# Tracing substitutions in a nanobody against Weissella cysteine desulfurase

The surface this nanobody covers on cysteine desulfurase from Weissella combines helices with a neighbouring stretch of strand, and mixes hydrophobic and charged side chains. All structures and outcomes here come from computation, with nothing measured in the laboratory.

Target sequence, possibly a single domain: MAFEEVVTVPGDPQKYRLNVAVKRYALLDLGFVRNNAGAYVMERSLQPMKGLAKAIKLKVVVNQDLTGIKIKTVNPVGTAKVNIFNLADNSALLELYHYYLDELVTREILQLVA

Starting nanobody: QVQLQESGGGLVQPGGSLRLSCAASGRASRILFMSWFRQAPGKEREFVAVAIGRRPLIFYADSVQGRFTVSRDDAKNTVYLQMNSLKPEDTAVYYCAIMGILANSQNYEYWGQGTQVTVSA

Predicted complex (target, then binder):
């Protein structure tokens, strides 16, 4: 999946974009880690009741130039997308998903798009 | 390094209450997950409760919902578990576990040594 200026996660009607004021130090402060391509990657468990290695995860990637993002919800090994809005008994998972994205908006990594 | 110390376990009659606490010492800033797990003899360790972030966001295992209350005091880096209406099935060693906000890990970073809770007549 390519980096995009505006991103929607399947099932989530809210659109997000990279905040125009984003800073590299803010990404690192929030636990993003640089990969070999220079992009900033953050993964977070969406299912605290499971062992963390067995949980569906939120994955957020910001490209090296801070011009594009990817936002995905993926299986525990990170190899396939999961539509978390279609899962049974997903209320806690969705609450944590929104908590993490709201934190990224508050910390000026992301912005909401109407 | 972070050290976790649980306290408050003991022997209690069915229907009784206990309050567990777990204090983190050392470098404990920016703790994201403060959780309780338990392990009964011959069973796998299971999730009990978690307090996530500064608000906090709280989740419970179905088996304890409505009877247990987790809370956290970020100034003291301490997580608590108030356990009411205890049943024999709650007998286990209770562990606290934490994960920091900077951990990009799939596992809890630090675990306590555990405190025994025994519910028996």
């Amino acid at each position: 999946m390519a980096f995009e200026e505006v991103v929607t996660v399947p099932g989530d009607p809210q659109k997000y974009r990279l905040n125009v004021a984003v800073k590299r130090y803010a990404l690192l402060d929030l636990g993003f880690v640089r990969n070999n391509a220079g992009a900033y990657v953050m993964e977070r468990s969406l299912q605290p009741m499971k062992g963390l290695a067995k949980a569906i995860k939120l994955k957020v990637v910001v490209n090296q130039d801070l011009t594009g993002i990817k936002i995905k919800t993926v299986n525990p090994v990170g190899t396939a997308k999961v539509n978390i809005f279609n899962l049974a008994d997903n209320s806690a998972l969705l609450e944590l998903y929104h908590y993490y994205l709201d934190e990224l908006v508050t910390r000026e990594i992301l912005q909401l798009v109407a | 390094q972070v050290q976790l110390q649980e306290s408050g376990g003991g022997l209690v009659q069915p229907g009784g209450s206990l309050r567990l606490s777990c204090a983190a010492s050392g470098r404990a800033s920016r703790i994201l997950f403060m959780s309780w797990f338990r392990q009964a003899p011959g069973k796998e360790r299971e999730f009990v409760a978690v307090a996530i972030g500064r608000r906090p966001l709280i989740f419970y295992a179905d088996s304890v919902q409505g009877r247990f209350t987790v809370s956290r005091d970020d100034a003291k880096n301490t997580v608590y578990l108030q356990m009411n209406s205890l049943k024999p099935e709650d007998t286990a060693v209770y562990y606290c576990a934490i994960m920091g906000i900077l951990a990009n890990s799939q596992n809890y970073e630090y675990w306590g040594q555990g405190t025994q809770v025994t519910v028996s007549a």

Numbering is sequential along each chain and follows no antibody scheme. Every substitution is in the binder, and each step is compared with the running best.

Initially, the binder's CDR2 loop lays Ile52, Arg55, Leu57 and Phe59 along the target helix bearing Ala92, Glu95, Leu96 and Tyr99. Binder Phe33 and Phe47 meet target Pro48 and Met49, respectively, while CDR3 reaches target Asp29, Val33, Arg44 and Leu52.

## Step 1: Val50Ile + Arg55Trp + Phe59Met + Asn104Tyr

This combination is predicted to be deleterious. Beforehand, binder Val50 grazes target Pro48, Arg55 rests on target Tyr99, Phe59 covers target Pro48 and Ala92, and Asn104 meets target Val33. The variant cannot be placed reliably on the target, so no individual substitution can be blamed. The starting design remains the running best.

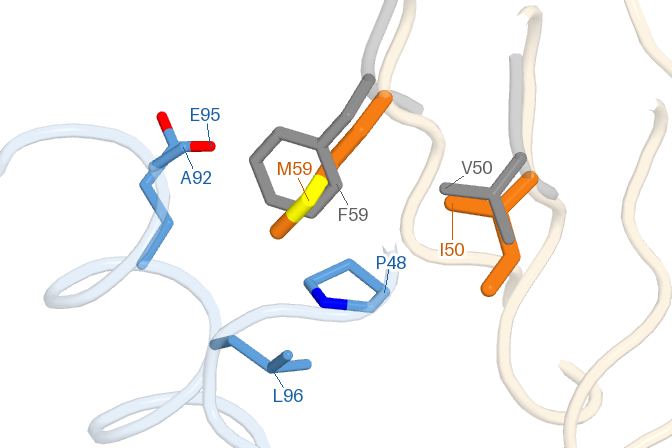
Phe59Met and Val50Ile near target Pro48, Ala92, Glu95 and Leu96, with old side chains gray, new ones orange and target residues blue. The close-ups each come from a single predicted structure, whose polar contacts are dashed; the text goes by what most predictions agree on, which may be fewer bonds.

## Step 2: Leu32Lys + Arg55Val + Ser105Ile

These substitutions are predicted to be neutral and are not kept. In CDR1, Lys32 brushes target Tyr99 and Glu103, where leucine brushed Tyr99 and Tyr100. Val55 gives up target Tyr99, and binder position 105 stays off the interface. The binder shifts, losing its Phe33 contact with target Pro48 and a backbone hydrogen bond to target Arg44. New packing of binder Ile52 on target Tyr99 and Phe59 on target Leu96 may compensate.

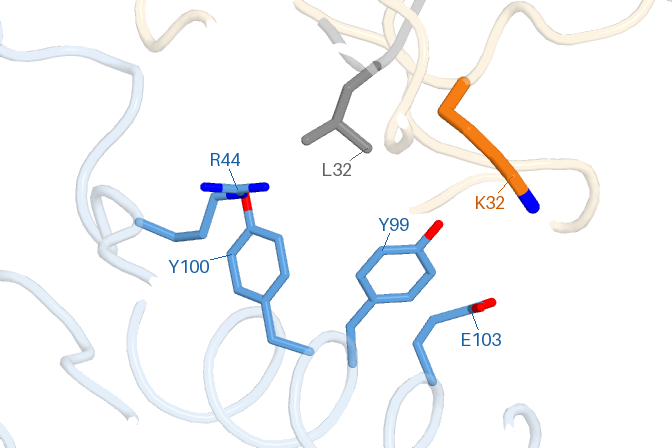
Leu32Lys beside target Arg44, Tyr99, Tyr100 and Glu103.

## Step 3: Phe59Gly

Phe59Gly is expected to reduce affinity sharply and is discarded. Glycine removes the ring that covers target Pro48 and Ala92, and no dependable binding arrangement emerges. Both target residues are small and nonpolar, so they probably need a broad hydrophobic partner to bury them.

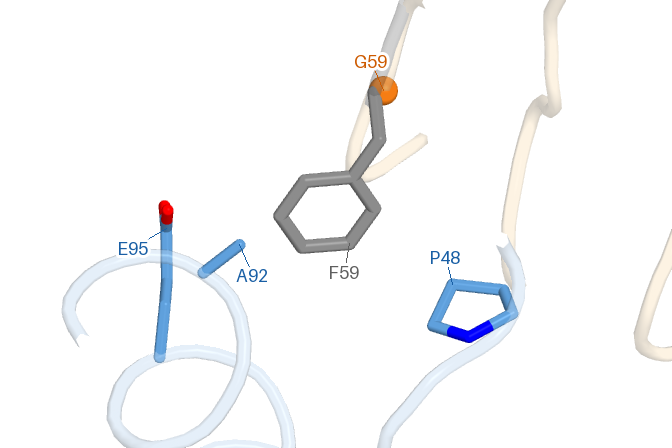
Phe59Gly near target Pro48, Ala92 and Glu95, with the variant laid onto the earlier design's pose.

## Step 4: Ile52Phe

With Ile52Phe, the modelled interface deteriorates. The binder's isoleucine sits against target Leu96, whereas the phenylalanine variant has no trustworthy placement. Both side chains are hydrophobic, which suggests that size and shape matter here. Isoleucine stays.

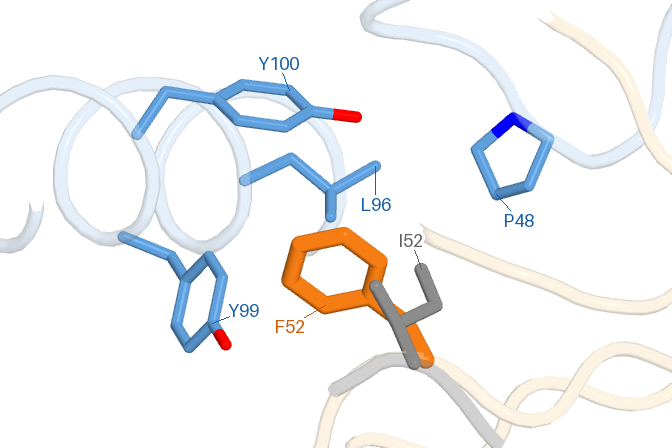
Ile52Phe among target Pro48, Leu96, Tyr99 and Tyr100.

## Step 5: Phe59Asn

Phe59Asn is predicted to be deleterious, and again the binder's placement is uncertain. A short polar amide is probably a poor replacement for an aromatic ring over target Pro48 and Ala92, whose side chains offer no hydrogen bonds. Phenylalanine is retained.

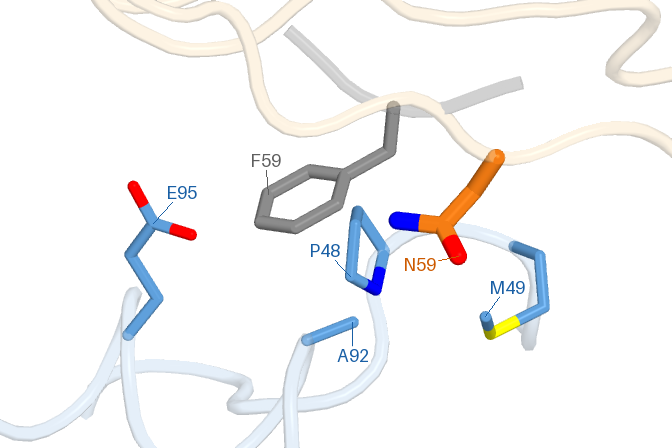
Phe59Asn near target Pro48, Met49, Ala92 and Glu95.

## Step 6: Leu32Ile + Asn104Gly + Tyr108Asp

The modelled interface improves, and this variant becomes the running best. Binder Ile32 lightly touches target Arg44 and Tyr100, in place of Tyr99 and Tyr100. In CDR3, Gly104 gives up asparagine's contact with target Val33, while Asp108 just reaches target Leu52, where tyrosine had no lasting contact.

Binder Phe59 gains packing on target Glu95, but Ile101 loses its backbone hydrogen bond to target Arg44. These small exchanges do not clearly explain the gain.

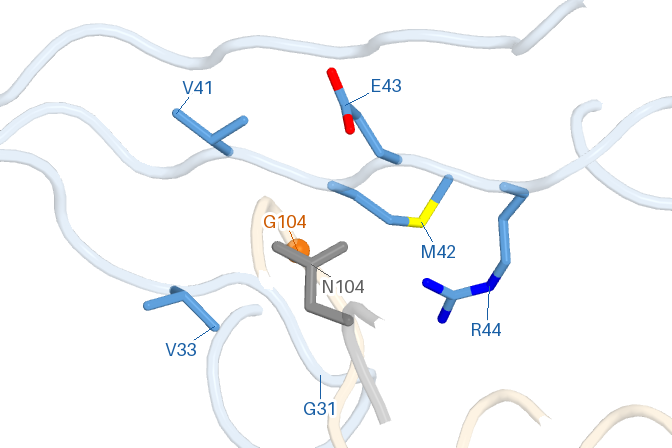
Asn104Gly near target Gly31, Val33, Val41, Glu43 and Arg44.

## Step 7: Glu109Gln

Glu109Gln is expected to reduce affinity and is set aside. The CDR3 glutamate lies against target Leu52, while glutamine only skims it. The substitution removes a charge with little change in size, and the looser packing may account for the loss in this background.

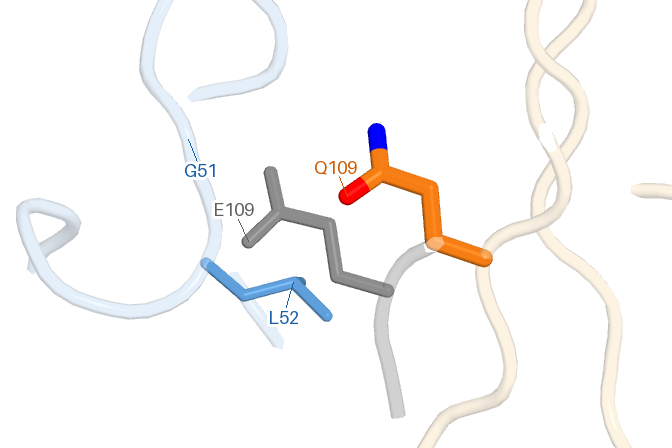
Glu109Gln beside target Gly51 and Leu52.

## Step 8: Ile52Pro + Arg55Gly + Ser105Thr

This set is predicted to be strongly deleterious and is dropped. Binder Ile52 has been contacting target Pro48 and Leu96, and Arg55 target Tyr99, but neither replacement holds any contact. Thr105, like serine, stays clear of the target. Lost CDR2 packing is a likely cause, and proline may also distort the loop.

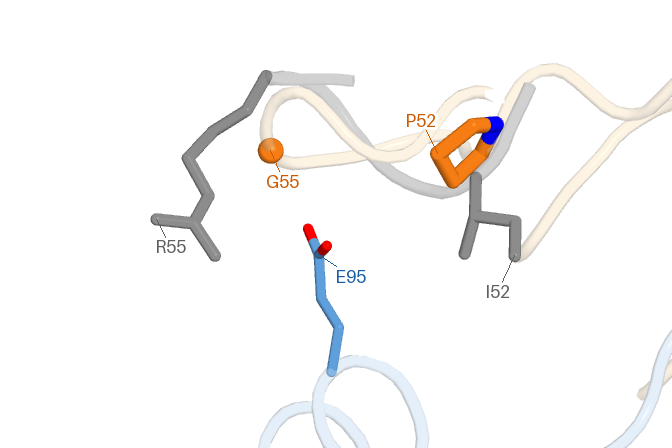
Ile52Pro and Arg55Gly near target Glu95, with the old binder laid onto the new pose.

## Step 9: Ile32Val + Phe33Leu + Arg55Gly + Phe59Trp

Here the modelled interface deteriorates, leaving the running best unchanged. Binder Val32 settles on target Tyr99 and Tyr100, but Leu33 only grazes target Pro48 and Leu96, which phenylalanine covered along with Ser45. Gly55 loses target Tyr99.

The larger Trp59 keeps target Ala92 but trades Pro48 and Glu95 for Met49. The binder moves, and its Ile52 also leaves target Pro48. Weaker coverage of that proline may contribute to the loss.

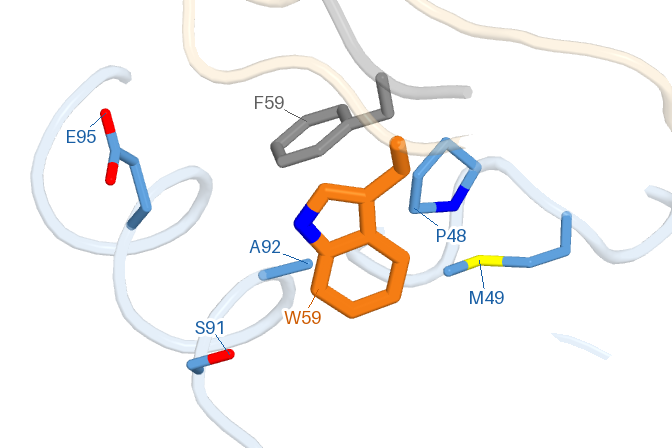
Phe59Trp near target Pro48, Met49, Ser91, Ala92 and Glu95.

## Step 10: Ala103Arg

Ala103Arg is predicted to be neutral and is not carried forward. Neither side chain at this CDR3 position makes lasting contact with the target, so the added length and charge apparently find no partner.

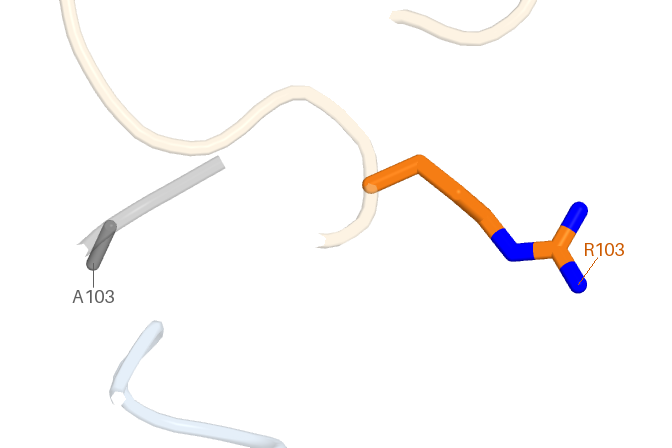
Ala103Arg, with the old binder laid onto the new pose and no target residue close enough to draw.

## Step 11: Leu57Pro + Gly104Arg + Asp108Asn

These substitutions are expected to reduce affinity greatly, and none is kept. Binder Leu57 spans target Glu95, Leu96 and Tyr99, whereas proline misses Leu96. Arg104 remains off the interface, and Asn108 brushes target Leu52 as aspartate did.

As the binder shifts, Phe59 picks up target Leu96 and Ile52 exchanges target Pro48 for Tyr99. Proline's shorter reach and constrained backbone may spoil the CDR2 fit, though its effect is not isolated.

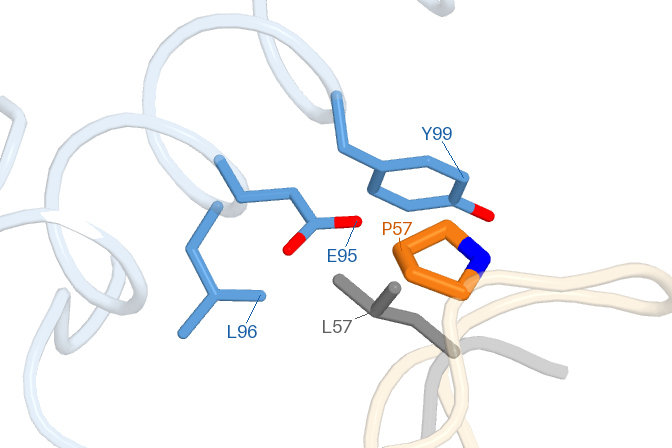
Leu57Pro against target Glu95, Leu96 and Tyr99.

## Step 12: Phe33Trp + Arg55Tyr + Leu57Tyr

The combination is predicted to be deleterious and is passed over. Binder Trp33 keeps target Ser45 and Pro48 but loses Leu96. Tyr55 has only a glancing contact with target Tyr99. Tyr57 hydrogen bonds to target Glu95 and still meets Leu96, but leaves Tyr99, while binder Phe59 loses target Glu95. The larger rings seem to fit less well, despite the new hydrogen bond.

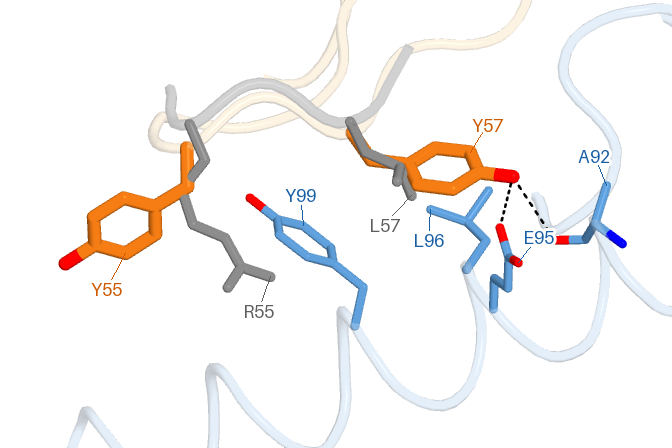
Leu57Tyr and Arg55Tyr along target Ala92, Glu95, Leu96 and Tyr99.

## Step 13: Phe33Leu + Met99Glu + Gln106Leu + Glu109Gln

Together these are expected to enhance affinity, giving a new running best. In CDR3, Gln106 has no stable contact by this stage, but leucine lies across target Val33, Val41 and Glu43, a sensible match for the nonpolar valines. Binder Glu99 packs against target Leu52 and hydrogen bonds to its backbone, where methionine only brushed Lys50 and Leu52. Binder Gln109 also bonds to that backbone while preserving the packing.

Binder Leu33 retains only target Pro48, and Ile52 moves from target Pro48 to Tyr100. No substitution can take sole credit. Glu109Gln was predicted to be deleterious alone, so its effect either depends on its neighbours or is outweighed here.

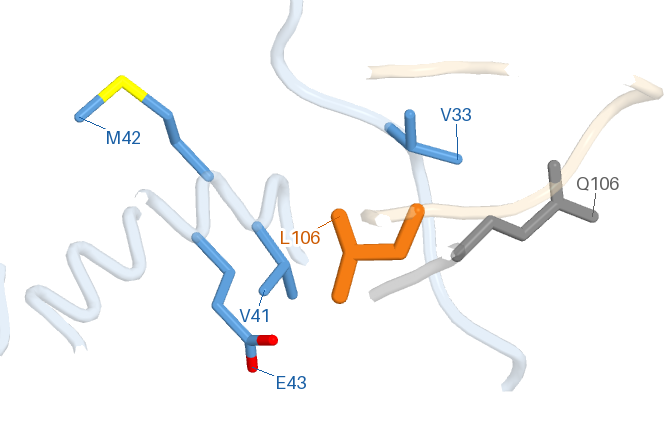
Gln106Leu beside target Val33, Val41, Met42 and Glu43.

## Step 14: Arg30Lys + Ile52Gly + Gly53Asp + Leu106Ile

The modelled interface deteriorates severely, and the variant is rejected. In the running best, binder Arg30 forms a salt bridge and a hydrogen bond with target Asp29 and rests on Leu30 and Gly31. Lysine instead pairs with target Glu103, close to the like charge of target Arg107.

Binder Gly52 loses target Leu96 and Tyr100. Asp53 hydrogen bonds to target Tyr99, which glycine only grazed, but brings negative charge near target Glu103. Ile106 merely skims target Glu43, abandoning the valines. The binder shifts, and lost packing and charge repulsion could both contribute.

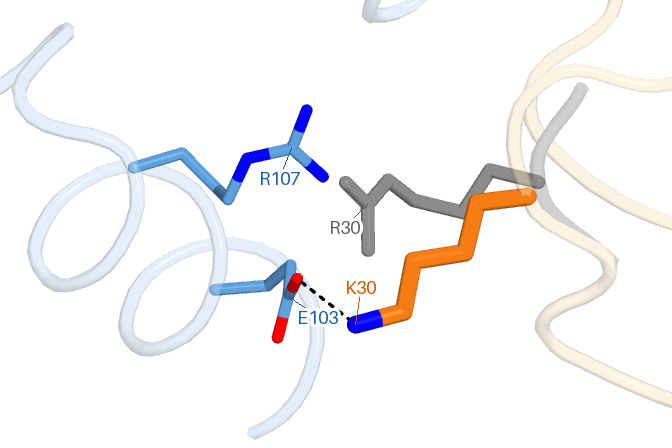
Arg30Lys near target Glu103 and Arg107, with the old binder laid onto the new pose.

## Step 15: Asn107Pro

Asn107Pro is predicted to be beneficial and joins the running best. Like asparagine, the binder's proline lightly touches target Glu43, Arg44 and Leu52, though it no longer reaches Ser45. Binder Leu106 also loses target Val41. The contacts do not explain the gain, but proline may hold CDR3 in a shape suited to binding.

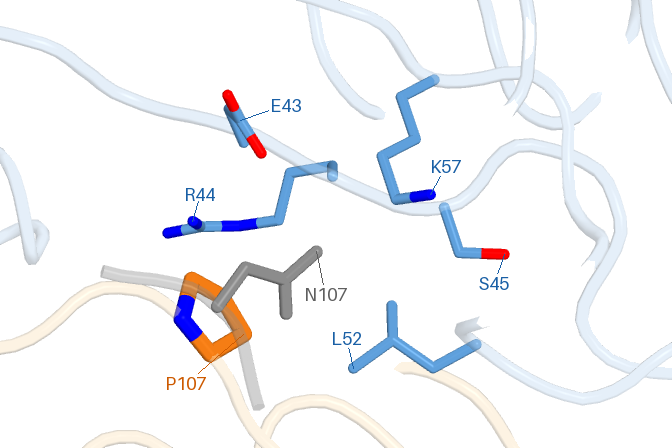
Asn107Pro near target Glu43, Arg44, Ser45, Leu52 and Lys57.

## Step 16: Ile32Trp + Ile52Val + Ile101Ala

This set is expected to reduce affinity and is not adopted. Binder Trp32 keeps target Arg44 but loses Tyr100. Val52 preserves target Leu96 and Tyr100 and adds packing and a backbone hydrogen bond with Tyr99. Ala101 brushes target Gly31 and Val33 instead of Gly31 and Arg44.

Elsewhere, binder Arg30 moves its hydrogen bond from target Asp29 to Leu28, Glu99 gains one to target Ser45, and Leu106 leaves target Val33. These mixed changes point to no single cause.

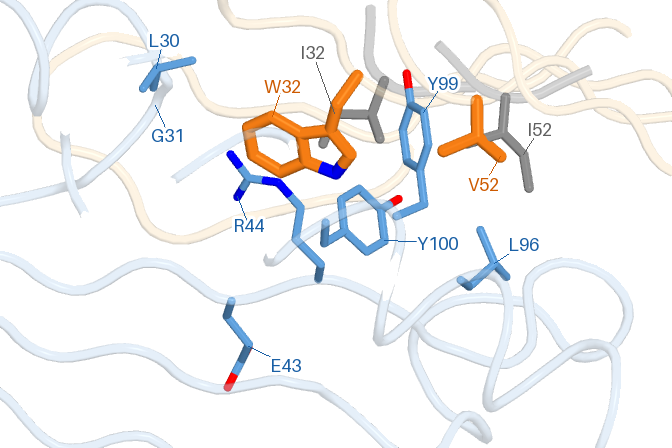
Ile52Val and Ile32Trp near target Leu30, Gly31, Arg44, Leu96, Tyr99 and Tyr100.

## Step 17: Ile32Leu + Leu33Phe + Arg54Phe + Leu106Glu

These substitutions are predicted to be strongly deleterious and are discarded. Binder Leu32 preserves packing on target Arg44 and Tyr100, and Phe54 grazes target Tyr99 as arginine did. Phe33 exchanges target Pro48 for Ser45 and Tyr100.

Glu106 loses target Val33 and Glu43, plausibly because a carboxylate suits neither a nonpolar nor an acidic neighbour. Binder Arg30 also loses its hold on target Asp29 and Leu30, and framework Phe37 leaves target Met49.

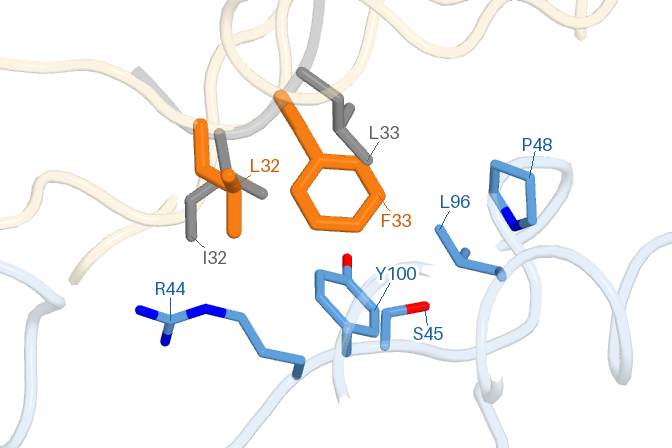
Ile32Leu and Leu33Phe near target Arg44, Ser45, Pro48, Leu96 and Tyr100.

## The resulting design

The overall best comes from step 15 and carries Leu32Ile + Phe33Leu + Met99Glu + Asn104Gly + Gln106Leu + Asn107Pro + Tyr108Asp + Glu109Gln. Its interface is confidently modelled and is predicted to be far better than the starting one.

Final sequence: QVQLQESGGGLVQPGGSLRLSCAASGRASRIILMSWFRQAPGKEREFVAVAIGRRPLIFYADSVQGRFTVSRDDAKNTVYLQMNSLKPEDTAVYYCAIEGILAGSLPDQYWGQGTQVTVSA

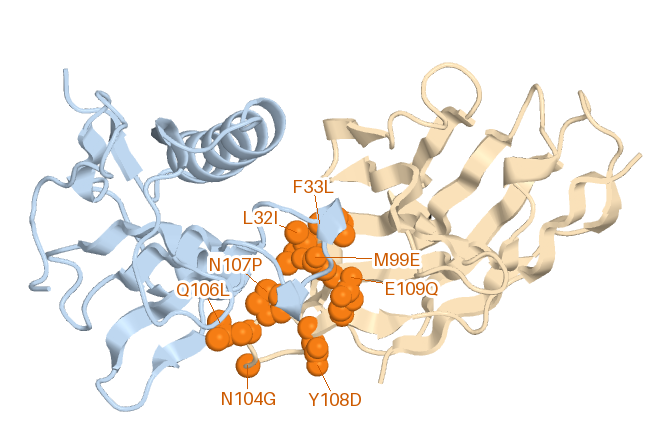
The final complex, with the target pale blue, the binder pale orange and side chains that differ from the start as orange spheres.

## What this target wants from a binder

The predictions favor keeping the hydrophobic face of CDR2: Ile52 on target Leu96 and Tyr100, Leu57 on target Glu95, Leu96 and Tyr99, and Phe59 on target Ala92 and Glu95. Single substitutions support this at binder positions 52 and 59, while the evidence at 57 comes from combinations. Binder Arg55 adds packing on target Tyr99 but seems less essential.

Around this core, the best model places aliphatic Leu33 and Val50 on target Pro48, aromatic framework Phe37 and Phe47 on target Met49, and Ile32 on target Arg44 and Tyr100. Binder Arg30 hydrogen bonds to the backbone of target Asp29, despite the nearby positive charges of target Arg44 and Arg107.

In CDR3, the predictions favor proline at 107 and, as a group, Leu106 against target Val33 and Glu43 with Glu99 and Gln109 against target Leu52, where Gln109 also bonds to the backbone. They disfavor an aromatic ring at binder position 52 and glycine or asparagine at 59. Less certainly, they argue against proline at 52 or 57, glycine at 52, and acidic side chains facing target Glu43 or Glu103.